Substitutions in a nanobody directed at a nucleotidyltransferase domain protein

Target, a polymerase beta nucleotidyltransferase domain-containing protein from Gammaproteobacteria: MDIEEAATIVAKWAEQKKEISKVQFFGSRVKGTHTSESDLDVAIELVSNLDESGGLSIWMRSSDLWTEELNALLPCDVQAEWDDGENTDIINSGLLEARMLVYEKI

Starting nanobody: EVQLVESGGGLVQTGDSLRLSCAASGSLPGVRIQAWFRQAPGKQRELVARVNSLGRESYADFAKVRFTISRDTAKQTVYLQMSSLRPEDTAVYYCAVVKRKGPYWGQGTQVTVSS

A model of the two together, with the target as the first chain:
């Protein structure tokens, strides 16, 4: 399964989640430096005004289930990460280097 | 890869103070958020306080005046200082950590505030 097929699947999955505002791929599979054993790195932004926690409660409650759902839909392991808009070294560095927009809520 | 153990809960009286501790074992480098949640009987688990890797603290409205989150990075320990406790603060208090590889929860510590 190539990355464009994965993007189509993940976009349909994300569309069903009222909590998700944006999904991007990043990391080795976007750069083309991956192996067949590499994770698919998935950055997820949440709708920040759904609760007073700015998305933290949603992430703590949902991320394991969402990872299970994505792993069931894709032939590779998914590494899902919350993009909370704060300055984080790993996500910011990966997204600045290479990213692919998969889904954005209208 | 990260294990969280809360301690410091117990039975106290209205107006008392209590300090909860959350000791982390395993790898904390790359921690983005450390937080306290609580769950009262019949209610959903709710955020109490959190601190990010830059030291920015945030509190739920009910906690802003009476509770303080703090860290001892050398001990890999996060604290929740609670003061002026009320019966409505009765809950199981949970430590939480957000790292790249998903969220981690502690087992919880019971806080009971008698009138």
């Amino acid at each position: 399964m190539d990355i464009e097929e994965a993007a189509t699947i993940v976009a349909k999955w994300a569309e069903q989640k009222k909590e998700i505002s944006k999904v991007q791929f990043f990391g080795s599979r976007v750069k083309g430096t991956h192996t067949s054993e590499s994770d698919l790195d998935v950055a997820i932004e949440l709708v920040s005004n759904l609760d007073e926690s700015g998305g933290l409660s949603i992430w703590m409650r949902s991320s394991d289930l969402w990872t299970e759902e994505l792993n069931a839909l894709l032939p590779c392991d998914v590494q899902a990460e919350w993009d909370d808009g704060e300055n984080t070294d790993i996500i910011n560095s990966g997204l600045l280097e290479a990213r692919m927009l998969v889904y954005e809520k209208i | 890869e990260v294990q969280l153990v809360e301690s410091g809960g117990g039975l106290v009286q209205t107006g008392d103070s209590l300090r909860l501790s959350c000791a982390a074992s395993g790898s904390l480098p790359g921690v983005r958020i450390q937080a306290w949640f609580r769950q009262a009987p019949g209610k959903q688990r709710e955020l109490v306080a959190r601190v990010n890797s830059l030291g920015r603290e945030s509190y739920a409205d009910f906690a802003k005046v009476r509770f303080t989150i703090s860290r001892d990075t050398a001990k890999q320990t996060v604290y929740l200082q609670m003061s002026s406790l009320r019966p409505e603060d009765t809950a199981v208090y949970y430590c939480a950590v957000v790292k790249r590889k998903g969220p981690y929860w502690g087992q919880g510590t019971q806080v009971t505030v008698s009138s």

The site combined a hydrophobic helical face (L56, W59, M60), strand residues (D41, Q79, E81, W82), and an acidic loop (D84, E86) leading to I90. Initially, the binder's framework and CDR3 covered the helical face, while its R32, R56 and R100 paired with target carboxylates. Numbering is sequential along each chain, not by an antibody scheme. All structures and binding effects were model predictions, and experiments might show otherwise. Each round modified the best design so far, called the reference.

Round 1 combined R50L in CDR2 with R100E in CDR3, which, per the model, probably lowered affinity greatly. Binder R100 had formed salt bridges with target D41 and E81, whereas glutamate put a negative charge beside E81. Leucine at 50 still touched target L56 but lost a hydrogen bond to the backbone of target S53. Repulsion plausibly contributed, although the two substitutions were not separated. Neither was kept.

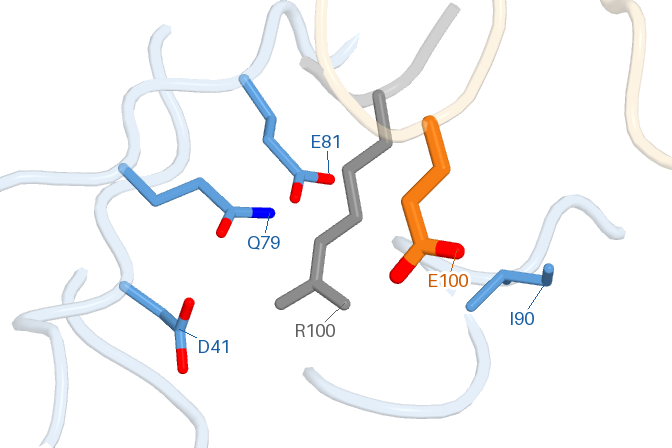
R100E near target D41, Q79, E81 and I90, with the old side chain gray, the new one orange and target residues blue. The close-ups each come from a single predicted structure, whose polar contacts are dashed; the text counts only contacts that most of the models share.

Round 2 introduced R100F and K101R in CDR3, and predicted binding improved. Phenylalanine gave up the salt bridges and lay against target E81, I90 and I91. Binder K101 had only rested on target Q79, but arginine added hydrogen bonds to Q79 and the E81 backbone, plus a salt bridge with D39. The pair appeared to divide the work between nonpolar packing and charge pairing, and became part of the reference.

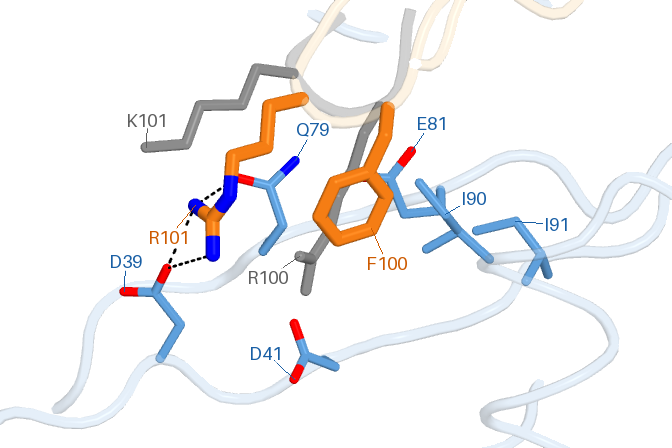
R100F and K101R with target D39, D41, Q79, E81, I90 and I91.

Round 3 tested V98T and R101Q in CDR3, and the model placed the result far below the reference. Valine had packed against target W59, while the more polar threonine only grazed L56 and M60. Glutamine kept the bond to the target's E81 backbone but lost the D39 and Q79 contacts. Either loss could have mattered, and both substitutions were dropped.

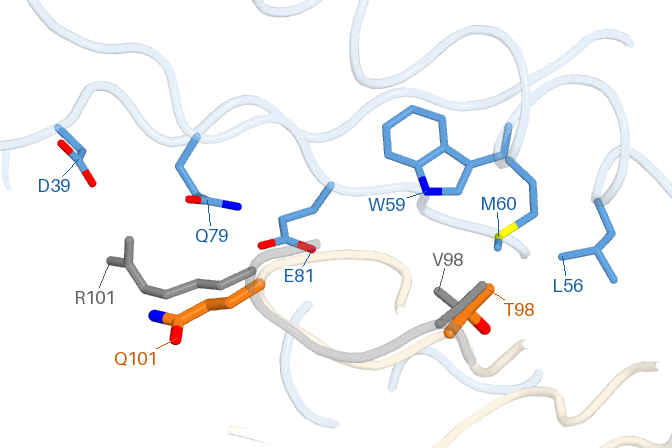
V98T and R101Q with target D39, L56, W59, M60, Q79 and E81.

In round 4, R32Q and Q34M in CDR1 made the nanobody a better predicted binder than the reference. Arginine at 32 had engaged target W82, D84 and T88. Glutamine instead packed against T88 and I90 and hydrogen-bonded to the backbone of D89, I90 and I91, a role suited to an amide that both donates and accepts. Binder R50 took over the salt bridge with target D84, and binder I33 and N52 gained contacts with target N87. Position 34 had no stable contact before or after, so its contribution was unclear. Both were carried forward.

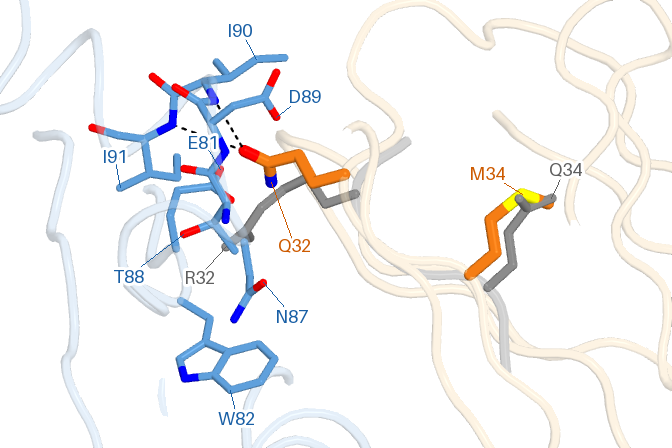
R32Q and Q34M with target E81, W82 and N87 through I91.

Round 5 paired R50V with P103Y in CDR3, and predicted affinity was compromised. Valine scarcely reached target L56 and lost arginine's bonds to target S53 and D84. Tyrosine kept proline's contact with target M60 and added a hydrogen bond to D64. The losses at 50 may have outweighed that addition, but a cost from the bulky ring could not be excluded. The reference was unchanged.

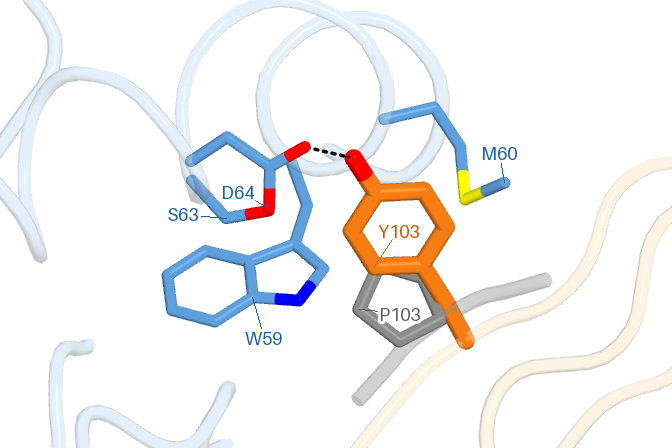
P103Y with target W59, M60, S63 and D64.

Round 6 made the single substitution P103A, which probably raised affinity, according to the model. Alanine packed against target M60 as proline had, and binder V98 lost a contact with target W82, so the contacts did not explain the gain. Freeing the CDR3 backbone from the proline ring was one possible cause. The substitution was adopted.

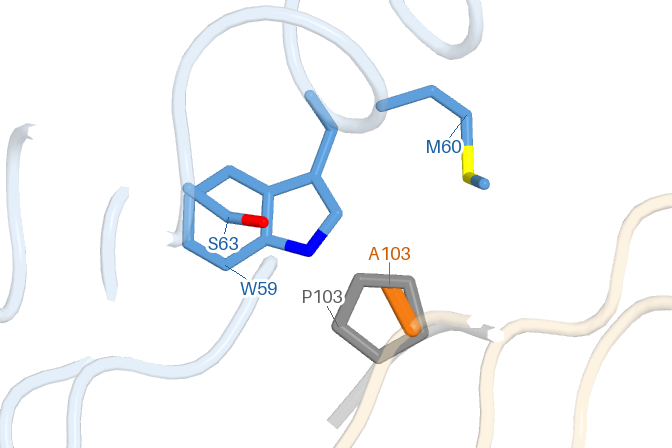
P103A with target W59, M60 and S63.

With G30I in CDR1, in round 7, modelled binding suffered. Glycine had only brushed target I90, whereas isoleucine packed against it, and binder V98 regained target W82. More contact thus did not ensure a better design, perhaps because the loop needed glycine's conformational freedom. Glycine was retained.

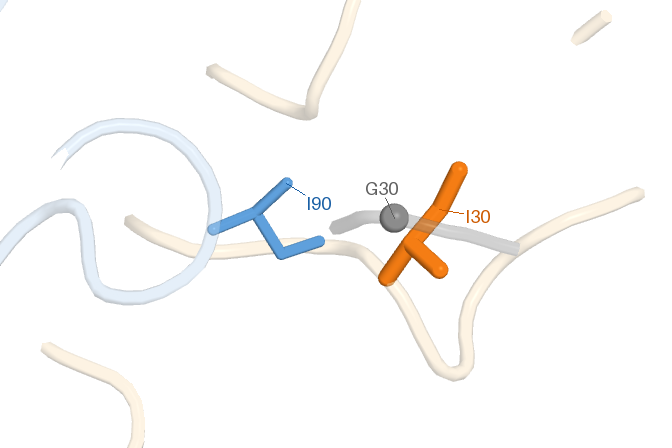
G30I beside target I90.

Round 8 tested R50G, which the model ranked below the reference. Removing the side chain eliminated the hydrogen bond to the target's S53 backbone, the packing against L56 and the salt bridge with D84. This single substitution supported the inference from rounds 1 and 5 that arginine's reach and polar tip suited this position, and R50 stayed.

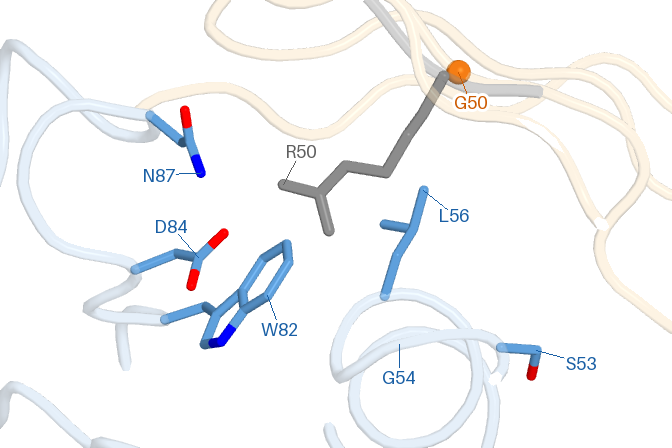
R50G with target S53, G54, L56, W82, D84 and N87.

In round 9, R56K in CDR2 gave a binder predicted to be about equivalent to the reference. Lysine reproduced arginine's salt bridge with target E86, suggesting that either positive side chain could serve this loop carboxylate. The substitution was not adopted.

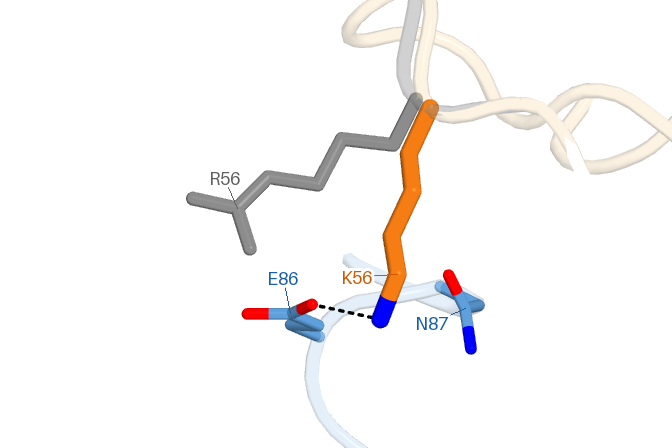
R56K with target E86 and N87.

Round 10 combined I33R in CDR1 with F100L, and predicted affinity was severely compromised. Binder I33 had packed against target W82 and N87, and F100 against E81, I90 and I91. The model could not place the variant reliably, so no new contacts could be read. A long, charged residue in a packing position and a smaller replacement for the ring were both possible causes. Both were discarded.

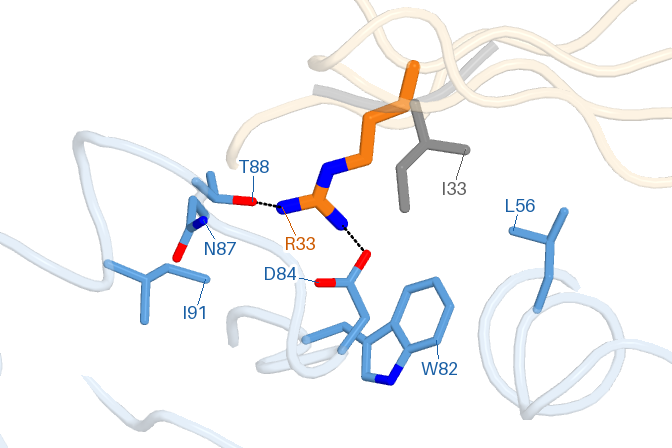
I33R with target L56, W82, D84, N87, T88 and I91.

Round 11 introduced F100K alone, which the model indicated probably lowered affinity. Lysine touched target E81 without a salt bridge and lost the packing on I90 and I91. Binder Q32 also lost its bond to the target's D89 backbone, and binder I33 lost target N87. The ring therefore seemed both to cover the isoleucines and to help hold the neighboring contacts in place, and F100 was kept.

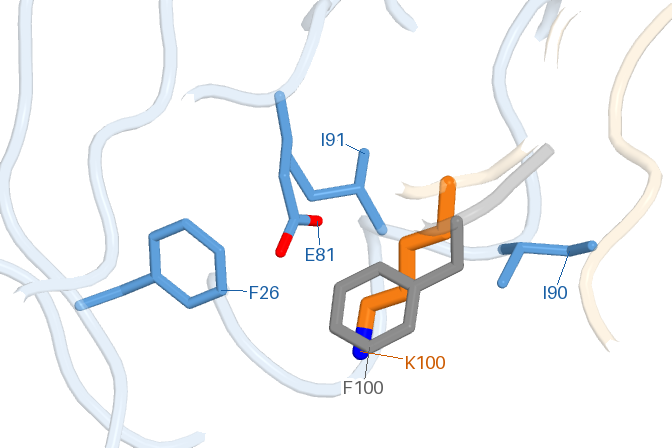
F100K with target F26, E81, I90 and I91.

With Q32L, in round 12, predicted binding suffered greatly. Leucine retained only the packing against target T88, since its side chain could not hydrogen-bond to the backbone of D89, I90 and I91. Binder I33 and N52 also lost target N87. The glutamine amide appeared to anchor this part of the interface, and it remained in the reference.

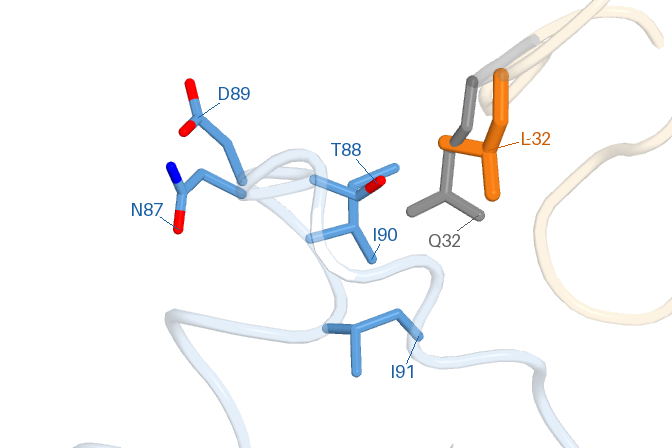
Q32L with target N87, T88, D89, I90 and I91.

Round 13 tested E57I in CDR2, which the model placed about level with the reference. Neither residue made a lasting contact with the target, which probably explained why exchanging a charge for a hydrophobic group mattered so little. It was not carried forward.

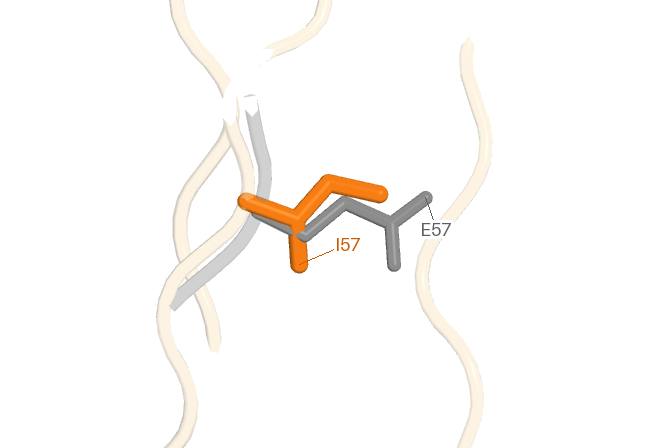
E57I, with no target residue close enough to be drawn.

In round 14, F100R and R101T made the nanobody a poorer predicted binder than the reference. Arginine at 100 formed a salt bridge with target E81 and touched I90, but lost I91. Binder R101, which in this reference paired with target D39, D41 and E81, gave way to a threonine that only packed against Q79. A positive charge at 100 apparently did not make up for the combined losses, and neither substitution was kept.

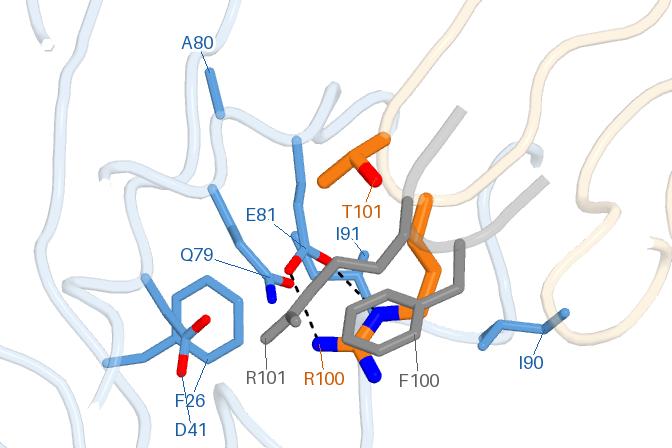
F100R and R101T with target F26, D41, Q79, A80, E81, I90 and I91.

Round 15 paired Q32K with the reversion A103P, and predicted affinity fell sharply. Lysine bonded to the target's W82 backbone, as the original arginine had, and abandoned T88 through I91. Binder R50 lost its salt bridge with target D84. Proline touched target M60 and S63 but undid the substitution favored in round 6, so both changes probably contributed. The reference stood.

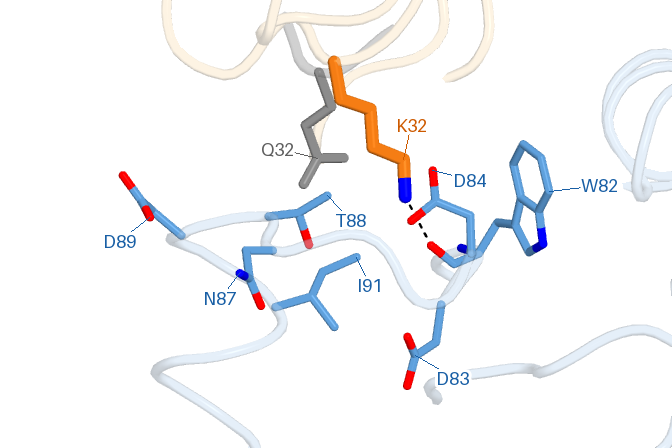
Q32K with target W82, D83, D84, N87, T88, D89 and I91.

Round 16 combined S53A in CDR2 with F100R, which, per the model, probably reduced affinity. Binder S53 had hydrogen-bonded to target D89, whereas alanine packed against I90. Arginine kept all three of phenylalanine's packing partners and added a salt bridge with target E81. However, as in rounds 11 and 14, binder Q32 lost target D89, and binder I33 and N52 lost bonds or packing at the N87 side of the loop that the reference had made. This recurrence suggested that a flexible cation at 100 unsettled the adjoining contacts, although the cost of S53A was not isolated. Both were rejected.

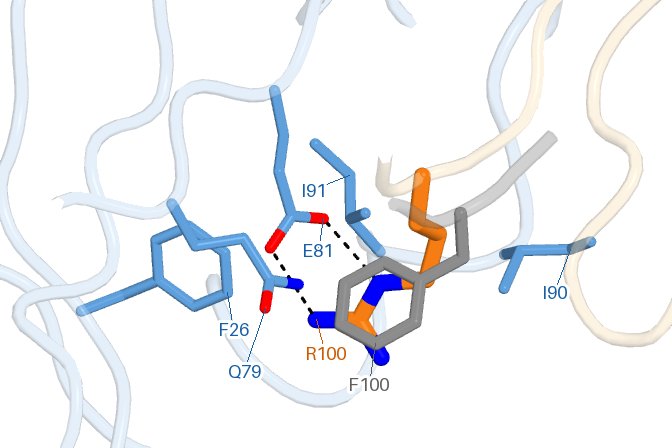
F100R with target F26, Q79, E81, I90 and I91.

The best design overall came from round 6 and carried R32Q, Q34M, R100F, K101R and P103A. It was predicted to bind far better than the starting nanobody, with a confidently modelled interface.

Final nanobody: EVQLVESGGGLVQTGDSLRLSCAASGSLPGVQIMAWFRQAPGKQRELVARVNSLGRESYADFAKVRFTISRDTAKQTVYLQMSSLRPEDTAVYYCAVVKFRGAYWGQGTQVTVSS

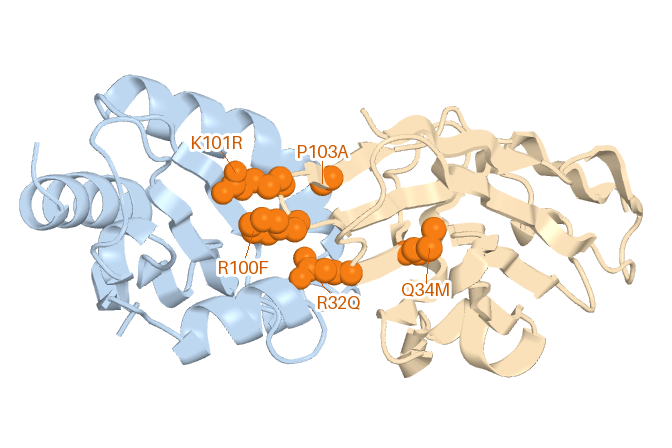
The final complex, with the target pale blue, the binder pale orange and side chains that differ from the start as orange spheres.

Taken together, the predictions favored glutamine at binder position 32 to bond with the target backbone from D89 to I91, and phenylalanine at 100 to cover target I90 and I91. They favored positive charge at particular places: binder R101 against target D39, D41 and E81, binder R50 between target S53 and D84, and arginine or lysine at binder 56 against target E86. The target's helical face was met by nonpolar binder residues F37, A96, V98 and W105, with alanine preferred to proline at 103. Binder I33, N52 and S53 supported the interface along target W82, N87 and D89, although they were never varied alone.

The predictions disfavored shortening the binder's arginines at 50 or 101, replacing its Q32 with leucine or lysine, and putting isoleucine at 30. Charge at 100 was also disfavored once phenylalanine was in place, despite the acidic residues nearby. An added contact or salt bridge did not reliably help, and the designs that fared best preserved the binder's hold on target N87 through I91.